Side-chain replacements in a minibinder against a bacterial TPM domain

The surface this binder covered, on a bacterial TPM domain-containing protein, ran along an exposed beta strand and spread onto neighbouring acidic helices, a hydrophobic patch and the C-terminal tail. All the structures and binding effects here were computed, and none was measured.

Target sequence: MDKAGVLNQQTVEEITQINESDLSKVTGHPEIAVITVKTTVDEAIEDYAQEQAQKYHIGRKGWNNGILFVIATKDRKVRMDTGYGVEDVLPDDYINTLISGKTKEELHQNDWNAGVLSIVKQTSQRLQQKSDTLLSPSQQKEKFEDPFSVAL

Starting sequence of the 89-residue binder: MKYSKKEYEEFRKKGLKLLILTVEGEKGEVTVTNLTPITEEVSKNPELLNKVIKEALEEIREELREKGYPEPENWKVVRIAFGKIYFEI

Co-folded model of the target and the binder:
């Protein structure tokens, strides 16, 4: 969702194709969402991101496999939220390599289309590569003692 | 709303992640989300993470009891996620 108006139609179409086609082949059909805004104003980007993830139900019910990138173009901040079900394949050291170098420079120079596509494509490729390691809802429950008498 | 912008900035400076835990009412009509700062070590250790989740759930249940909701123990966890800022651009 490009509220900042920085993504062209081709970029939006490529992200849609990745989510509807490439990721449909990945265990649980994870979802990569991108939200651009100019600013979150008086709201912390942390609160904004969780509200958007909740509003749009990013990912698949029970899978905890939603991935959200929020880019505040005027605030100059990027935030990433990862569901528990995909955290193991998107560790901090991988994300640091993903958003460093050329991608970081693209975002810094306001080349939003290139920077956003780089992030989404690499994240999608990682999910595709590690598809067999992704946790189902029942496998996620096994990692916690039975305090989750509430449903995941 | 639980934390100010300044508090979030301090978490980011310390390299902390946020545990995002969302609970939904019995009919899906109300949701409550708790954001808890955690270390990378906690996020990688199921026993430590489970302890933090239990504490966050009890905080949510206490809030729901104060607001007058019946049987908050029956509310469902619908999302477990992690949030962090990797860079400013």
């Amino acid at each position: 969702m490009d509220k900042a108006g920085v993504l062209n139609q081709q970029t939006v179409e490529e992200i849609t194709q990745i989510n509807e086609s490439d990721l449909s082949k990945v265990t649980g059909h994870p979802e990569i969402a991108v939200i651009t805004v100019k600013t979150t104003v008086d709201e912390a980007i942390e609160d904004y991101a969780q509200e958007q993830a909740q509003k749009y139900h990013i990912g698949r019910k029970g899978w905890n496999n939603g991935i959200l990138f929020v880019i505040a173009t005027k605030d100059r901040k990027v935030r990433m939220d990862t569901g528990y079900g995909v955290e193991d394949v998107l560790p901090d050291d991988y994300i640091n390599t993903l958003i460093s170098g050329k991608t970081k420079e693209e975002l810094h120079q306001n080349d939003w289309n290139a920077g956003v596509l780089s992030i989404v494509k690499q994240t999608s490729q990682r999910l595709q590569q590690k598809s067999d390691t992704l946790l189902s809802p029942s496998q996620q429950k096994e990692k916690f003692e039975d305090p989750f008498s509430v449903a995941l | 709303m639980k934390y100010s912008k300044k508090e979030y900035e301090e978490f980011r400076k310390k390299g902390l992640k946020l545990l995002i835990l969302t609970v939904e009412g019995e009919k899906g009509e109300v949701t409550v989300t708790n954001l808890t700062p955690i270390t990378e070590e906690v996020s990688k250790n199921p026993e430590l993470l489970n302890k933090v989740i239990k504490e966050a759930l009890e905080e949510i249940r206490e809030e729901l009891r104060e607001k007058g909701y019946p049987e908050p123990e029956n509310w469902k966890v619908v999302r477990i996620a992690f949030g962090k800022i990797y860079f400013e651009i």

The binder's third strand and the loop after it paired, backbone to backbone, with the target from Arg76 to Tyr84. Each candidate was made from the best design up to that point, the parent, and compared with it.

Against the target, valine 78 to threonine made for an unchanged binder in the prediction. This third-strand valine only grazed the target's Asn64 and Ala151, and threonine grazed just Asn64. With so little contact, an added hydroxyl probably had little to gain or spoil. The parent stayed.

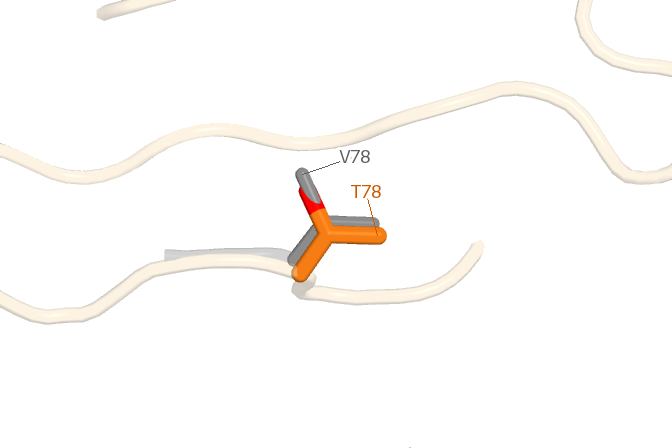
Valine 78 to threonine, with the old side chain gray and the new one orange; target residues, blue in these close-ups, were too distant to draw. Each close-up shows one of several predicted models, with close polar atoms joined by dashes; only those that persist from model to model count as bonds in the text.

The glutamate 40 to aspartate variant was assessed next, and its predicted binding was on par with the parent's. Both side chains, on the binder's second helix, put a negative charge near the target's Asp92, so shortening the acid left that mismatch in place. Glutamate was retained.

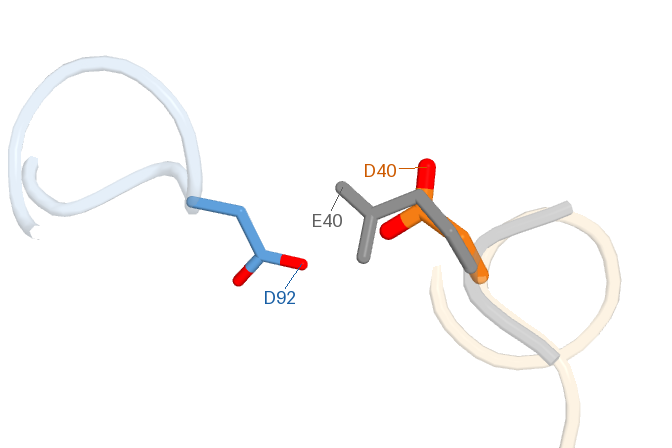
Glutamate 40 to aspartate, beside the target's Asp92.

Given lysine 5 to tyrosine, leucine 18 to alanine, glutamate 40 to aspartate and lysine 84 to serine together, the binder was expected to bind worse. On its first helix, Lys5 had hydrogen-bonded to the target's Val41 backbone and lain along Asp42 through Ala44, whereas tyrosine kept only Ala44. Alanine gave up the first strand's contact with the target's Glu46, and serine lost the third strand's salt bridge to Asp92. The aspartate had been neutral alone, which pointed toward the other three without separating them. None was kept.

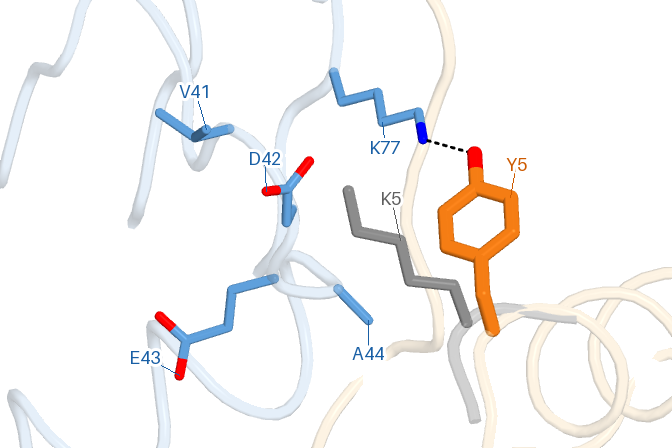
Lysine 5 to tyrosine, with the target's Val41, Asp42, Glu43, Ala44 and Lys77.

Lysine 84 to histidine was predicted to be an improvement. Histidine preserved the strand pairing with the target's Met80 and traded the Asp92 salt bridge for a hydrogen bond. Its ring also settled against the target's Met80 and Ile95, and its backbone bonded to Arg79. It probably helped by engaging more of this part-polar, part-hydrophobic site while still holding Asp92. This candidate became the parent.

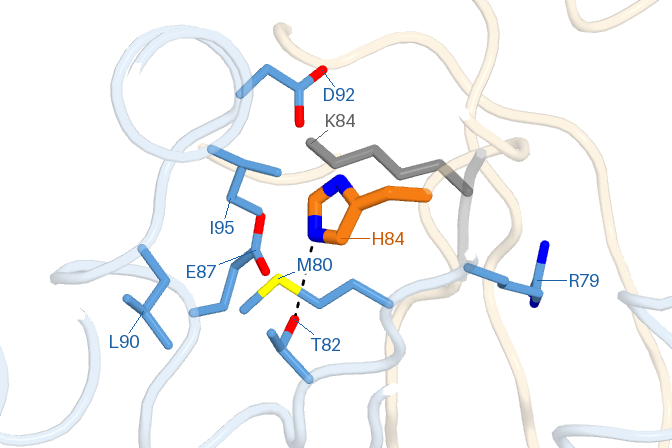
Lysine 84 to histidine, among target residues including Arg79, Met80, Asp92 and Ile95.

Computed binding strength for leucine 35 to methionine seemed level with the parent's. Leucine, on the binder's second strand, had only brushed the target's Asp47 and Gln50. Methionine rested more fully on Gln50, but hydrophobic contact with such a polar surface was apparently worth little, and leucine stayed.

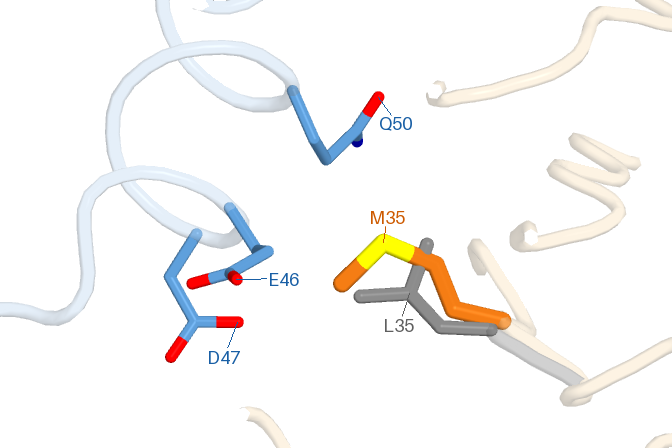
Leucine 35 to methionine, near the target's Glu46, Asp47 and Gln50.

The modelled outcome of histidine 84 to arginine for engagement of the target was no change. Arginine gave up the ring's packing on the target's Met80 and Ile95, but formed salt bridges with Glu87 and Asp92 and hydrogen bonds to Thr82 and the Leu90 backbone. That polar network plausibly made up for the lost packing. Histidine remained in the parent.

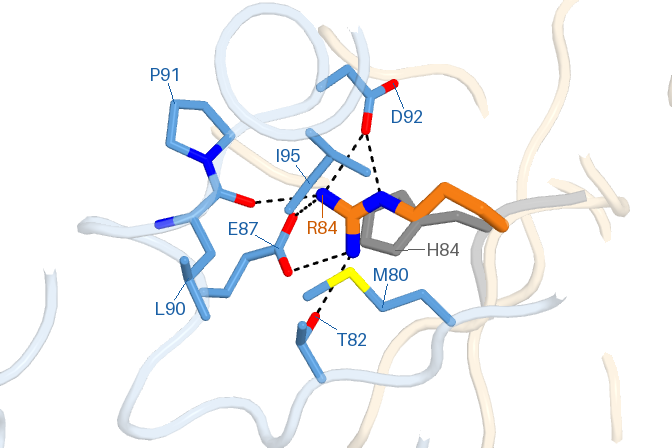
Histidine 84 to arginine, with target residues including Met80, Thr82, Glu87, Leu90 and Asp92.

Combining lysine 5 to glutamate, lysine 17 to arginine, leucine 18 to isoleucine and alanine 81 to glutamate made for a worse predicted binder. Glu5 found a salt bridge with the target's Lys77 but abandoned the Val41 to Ala44 stretch. On the binder's first strand, Arg17 preserved the bridges to the target's Glu87 and Asp92, while Ile18 lost Glu46. The binder's Glu81 leaned on the target's Gly83. Added negative charge may have suited this acidic face poorly, though no replacement was isolated. The set was dropped.

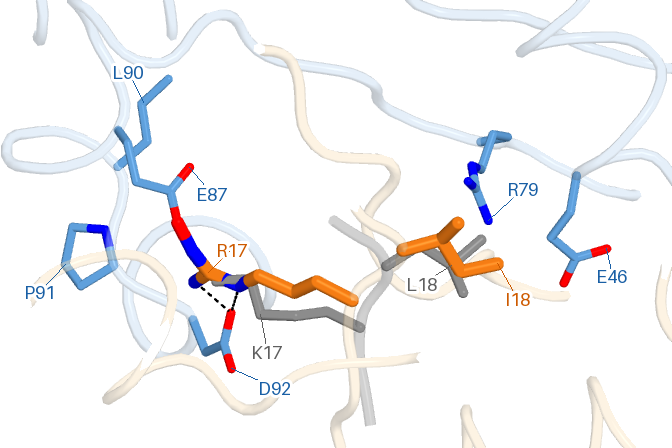
Lysine 17 to arginine and leucine 18 to isoleucine, with target residues including Glu46, Arg79, Glu87 and Asp92.

For the glycine 83 to phenylalanine variant, binding was predicted to be weaker than the parent's. Glycine, in the binder's pairing strand, had made only glancing contact with the target's Arg79 through Asp81. The new ring pressed on the target's Glu46, Ala49, Gln50 and Asp81, so more contact did not mean a better result. A bulky hydrophobic group may have crowded this mostly polar spot or shielded its acids from water. Glycine stayed.

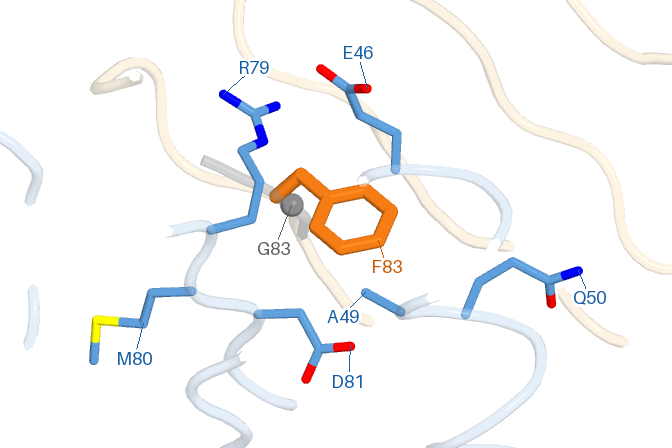
Glycine 83 to phenylalanine, with target residues including Glu46, Ala49, Gln50 and Asp81.

With arginine 12 to asparagine, the binder was expected to bind the target better. This first-helix arginine had bridged to the target's Glu46 in the starting design, close to the like-charged Lys77, but had no stable partner in the parent. Asparagine hydrogen-bonded to Glu46, and a short neutral side chain may have fitted better between opposite charges. The binder's His84 also picked up the target's Thr82 and Glu87, so the benefit need not have been local. This became the parent.

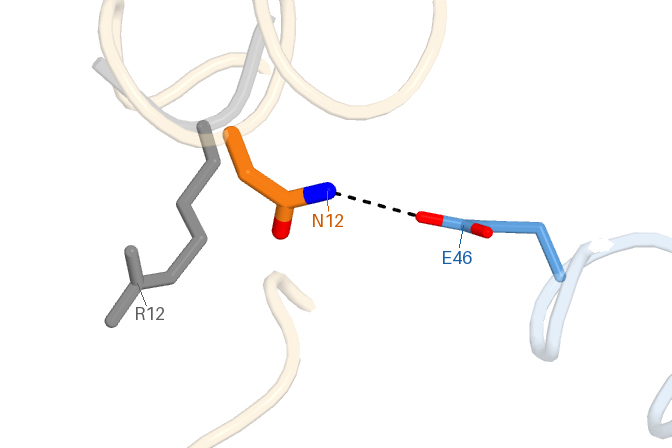
Arginine 12 to asparagine, beside the target's Glu46.

Leucine 35 to methionine, tried on this new parent, was predicted to be a wash. Leucine now rested on the target's Gln50, and methionine extended that contact to Asp47. Extra reach over polar residues again seemed to count for little, and it was not adopted.

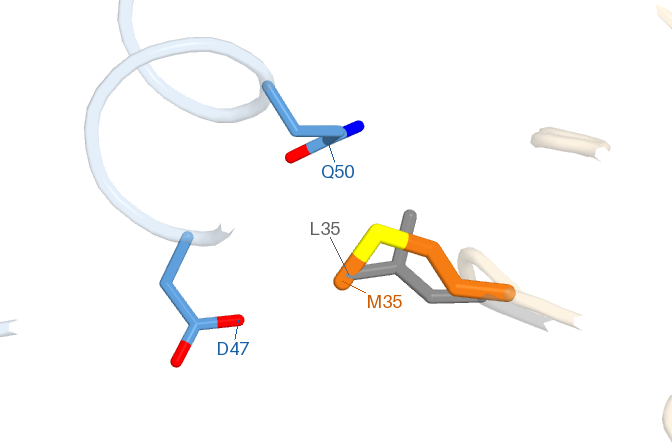
Leucine 35 to methionine, with the target's Asp47 and Gln50.

For isoleucine 53 to phenylalanine, arginine 79 to serine, isoleucine 85 to proline and phenylalanine 87 to isoleucine together, computed binding strength seemed higher than the parent's. Phe53, on the binder's third helix, met the target's Phe144 as isoleucine had. Ser79 replaced a third-strand arginine that had hardly been engaged, and Pro85 just skimmed the target's Asp92, though it may have stiffened its own loop. The binder's Ile87 kept the backbone pairing with the target's Val78 and the packing on Ile95 and Ile99, losing Asn96. Elsewhere, the binder's Glu9 gained a salt bridge to the target's Lys77, while its Asn12 let go of Glu46. The contacts did not single out a cause, and all four replacements went forward.

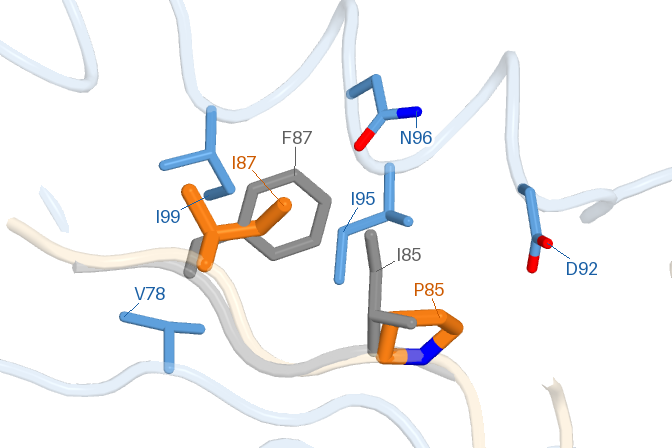
Phenylalanine 87 to isoleucine and isoleucine 85 to proline, with the target's Val78, Asp92, Ile95, Asn96 and Ile99.

The predicted outcome of lysine 54 to isoleucine, phenylalanine 82 to tryptophan, histidine 84 to asparagine and isoleucine 89 to lysine was a large loss. The binder could not be placed reliably, so only the old contacts offered clues. Its Lys54 had bridged to the target's Glu145, its Phe82 had lain on Tyr84 and Glu87, and its His84 had bonded to Thr82, Glu87 and Asp92. Its terminal Ile89 had nestled against the target's Arg76, Val78, Leu107 and Trp112, an unwelcoming place for a positive charge. Any of these disruptions could have contributed, and the parent stayed.

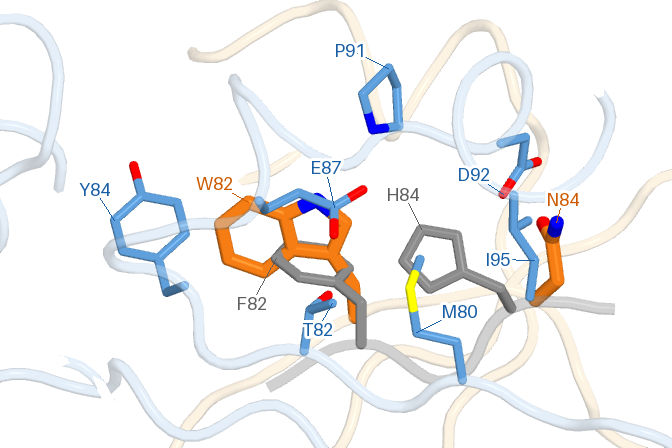
Histidine 84 to asparagine and phenylalanine 82 to tryptophan, laid onto the parent's pose, with target residues including Thr82, Tyr84, Glu87 and Asp92.

Glutamate 88 to glutamine left predicted binding essentially unchanged. This glutamate in the binder's end loop had scarcely reached the target's Arg76 and Lys104. Glutamine hydrogen-bonded to the target's backbone at Asp75 and Arg76, but such bonds may simply have replaced bonds to water. It was not kept.

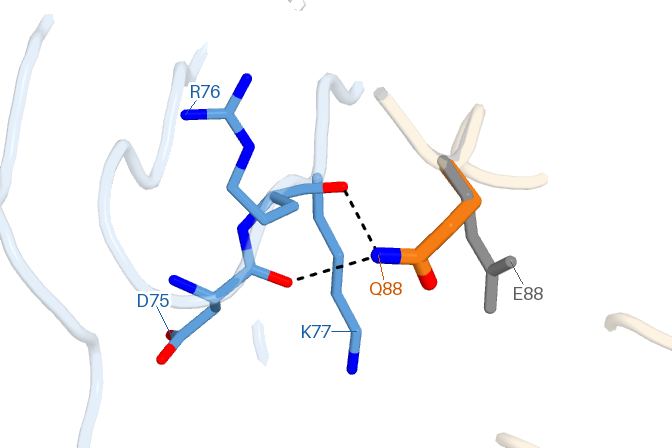
Glutamate 88 to glutamine, with the target's Asp75, Arg76 and Lys77.

The next candidate carried leucine 49 to glutamate, phenylalanine 82 to tyrosine, isoleucine 87 to aspartate and isoleucine 89 to lysine, and its predicted binding was far weaker than the parent's. No dependable bound arrangement emerged. The binder's Leu49 and Phe82 had both rested on the target's Tyr84, while its Ile87 and Ile89 had covered the patch formed by the target's Ile95, Ile99, Val78, Leu107 and Trp112. Charges at these hydrophobic contacts were a plausible cause. Both candidates with Lys89 had lost their pose, but both also altered binder position 82, so neither change could be blamed alone. The set was discarded.

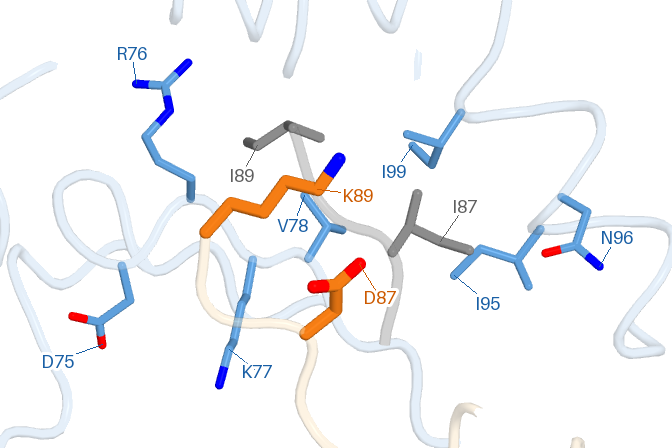
Isoleucine 89 to lysine and isoleucine 87 to aspartate, laid onto the parent's pose, with target residues including Arg76, Val78, Ile95 and Ile99.

Given asparagine 50 to methionine, tryptophan 75 to asparagine, isoleucine 80 to histidine and histidine 84 to tryptophan, the binder was expected to bind worse. Its Met50 lost a hydrogen bond to the target's Glu145 backbone, although its Asn75 gained bonds to the tail at Asp146, Phe148 and Ser149. Its His80 kept the target's Tyr84 but lost Phe144 and Asn64. Its Trp84 spread widely, reaching the target's Tyr94 and Ile95, yet gave up the hydrogen bonds to Glu87 and Asp92. The new contacts apparently failed to repay the lost ones, and none of the replacements was kept.

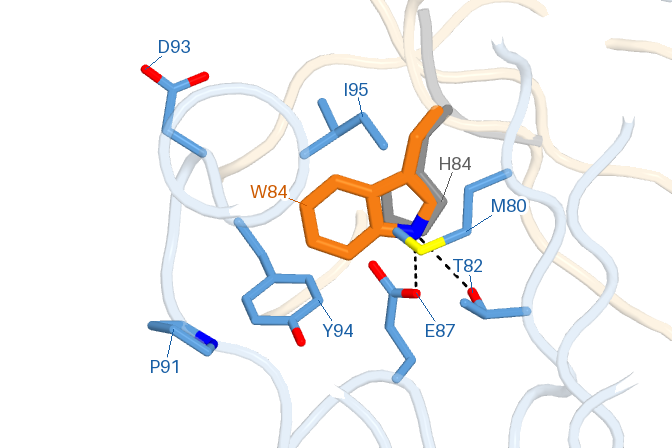
Histidine 84 to tryptophan, with target residues including Met80, Thr82, Glu87, Tyr94 and Ile95.

Glutamate 40 to tyrosine was likely a wash, going by the prediction. Tyrosine removed the negative charge near the target's Glu87 and Asp92, and still touched and hydrogen-bonded to Asp92. Meanwhile the binder's His84 slipped off the target's Leu90 and Pro91, which may have offset any relief. Glutamate stayed.

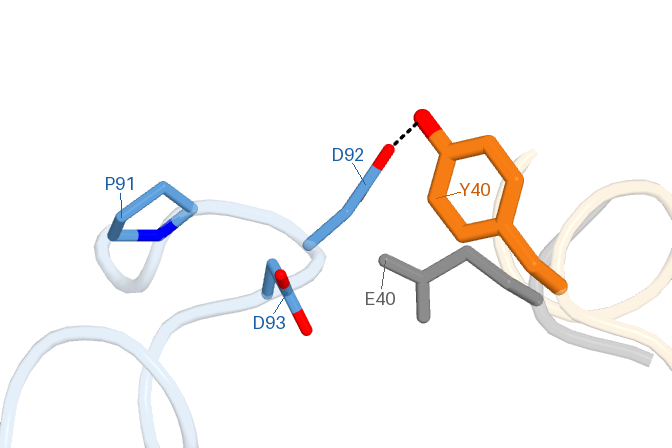
Glutamate 40 to tyrosine, with the target's Pro91, Asp92 and Asp93.

Modelled binding strength for tyrosine 8 to phenylalanine seemed level with the parent's. Either ring, projecting from the binder's first helix, lay over the target's Ala44, Glu46 and Asp47. Only the hydroxyl's bond to Asp47 disappeared, suggesting that it was dispensable. The parent kept tyrosine.

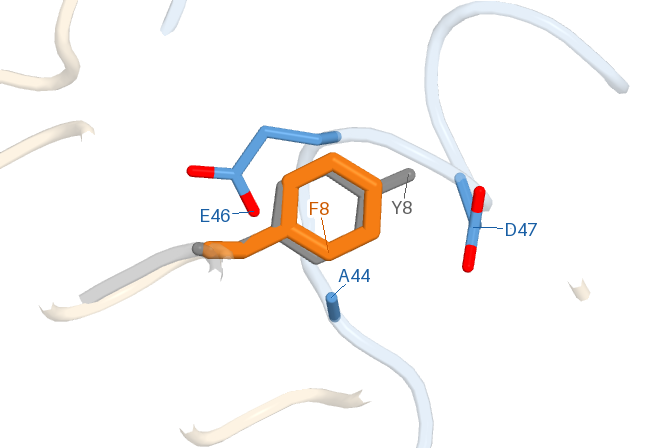
Tyrosine 8 to phenylalanine, over the target's Ala44, Glu46 and Asp47.

For isoleucine 89 to valine, the computed outcome was no real change. Valine preserved the backbone pairing with the target's Arg76 and the packing on Arg76, Val78 and Leu107, but no longer reached Trp112 or His108. A smaller branched hydrophobe apparently covered enough of the site. Isoleucine was retained.

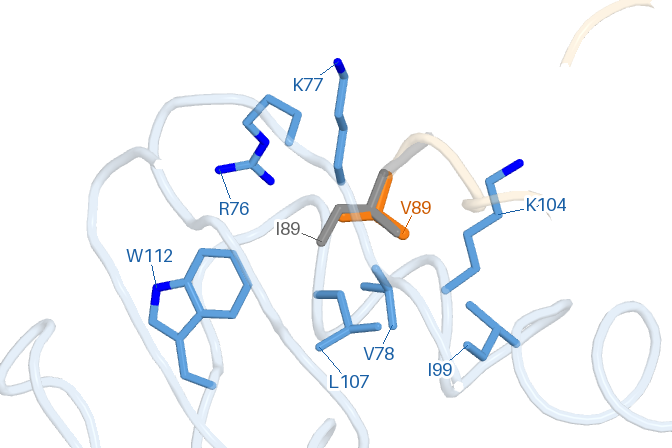
Isoleucine 89 to valine, with target residues including Arg76, Val78, Leu107 and Trp112.

The best design overall therefore carried Asn12, Phe53, Ser79, His84, Pro85 and Ile87. It was predicted to bind far better than the starting design, with a confidently modelled interface.

Final binder sequence: MKYSKKEYEEFNKKGLKLLILTVEGEKGEVTVTNLTPITEEVSKNPELLNKVFKEALEEIREELREKGYPEPENWKVVSIAFGHPYIEI

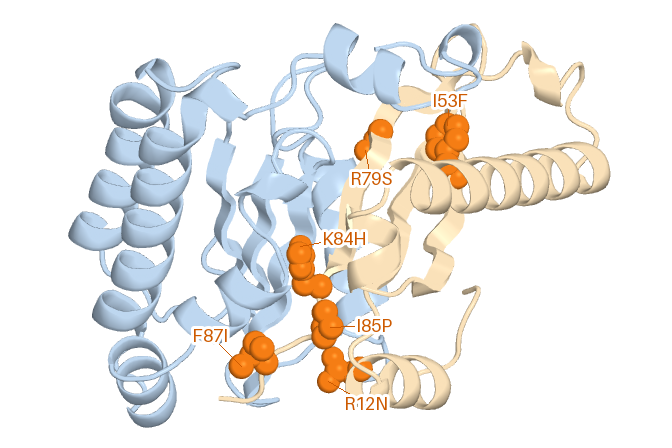
The final complex, with the target pale blue, the binder pale orange and side chains differing from the start as orange spheres.

Overall, the predictions favored a binder that paired its backbone along the target's Arg76 to Tyr84 and held hydrophobic side chains at both ends of that stretch. Binder positions 87 and 89 covered the target's Ile95, Ile99, Val78 and Leu107, with isoleucine or valine serving at 89. Binder positions 49, 53, 80 and 82 covered the target's Tyr84 and Phe144. Between them, histidine or arginine at binder position 84 did best at engaging Asp92 and its surroundings. Near the target's Glu46, the favored binder had asparagine at 12 and an aromatic ring at 8, and kept Lys5 and Leu18, although those two were only replaced in groups.

The predictions argued against bulk at binder position 83 and, on the evidence of combined replacements, against charging the hydrophobic contacts or losing the bond from position 84 to the target's Asp92. The replacements tried at binder positions 35, 40, 78 and 88 made little predicted difference, even when they added contacts.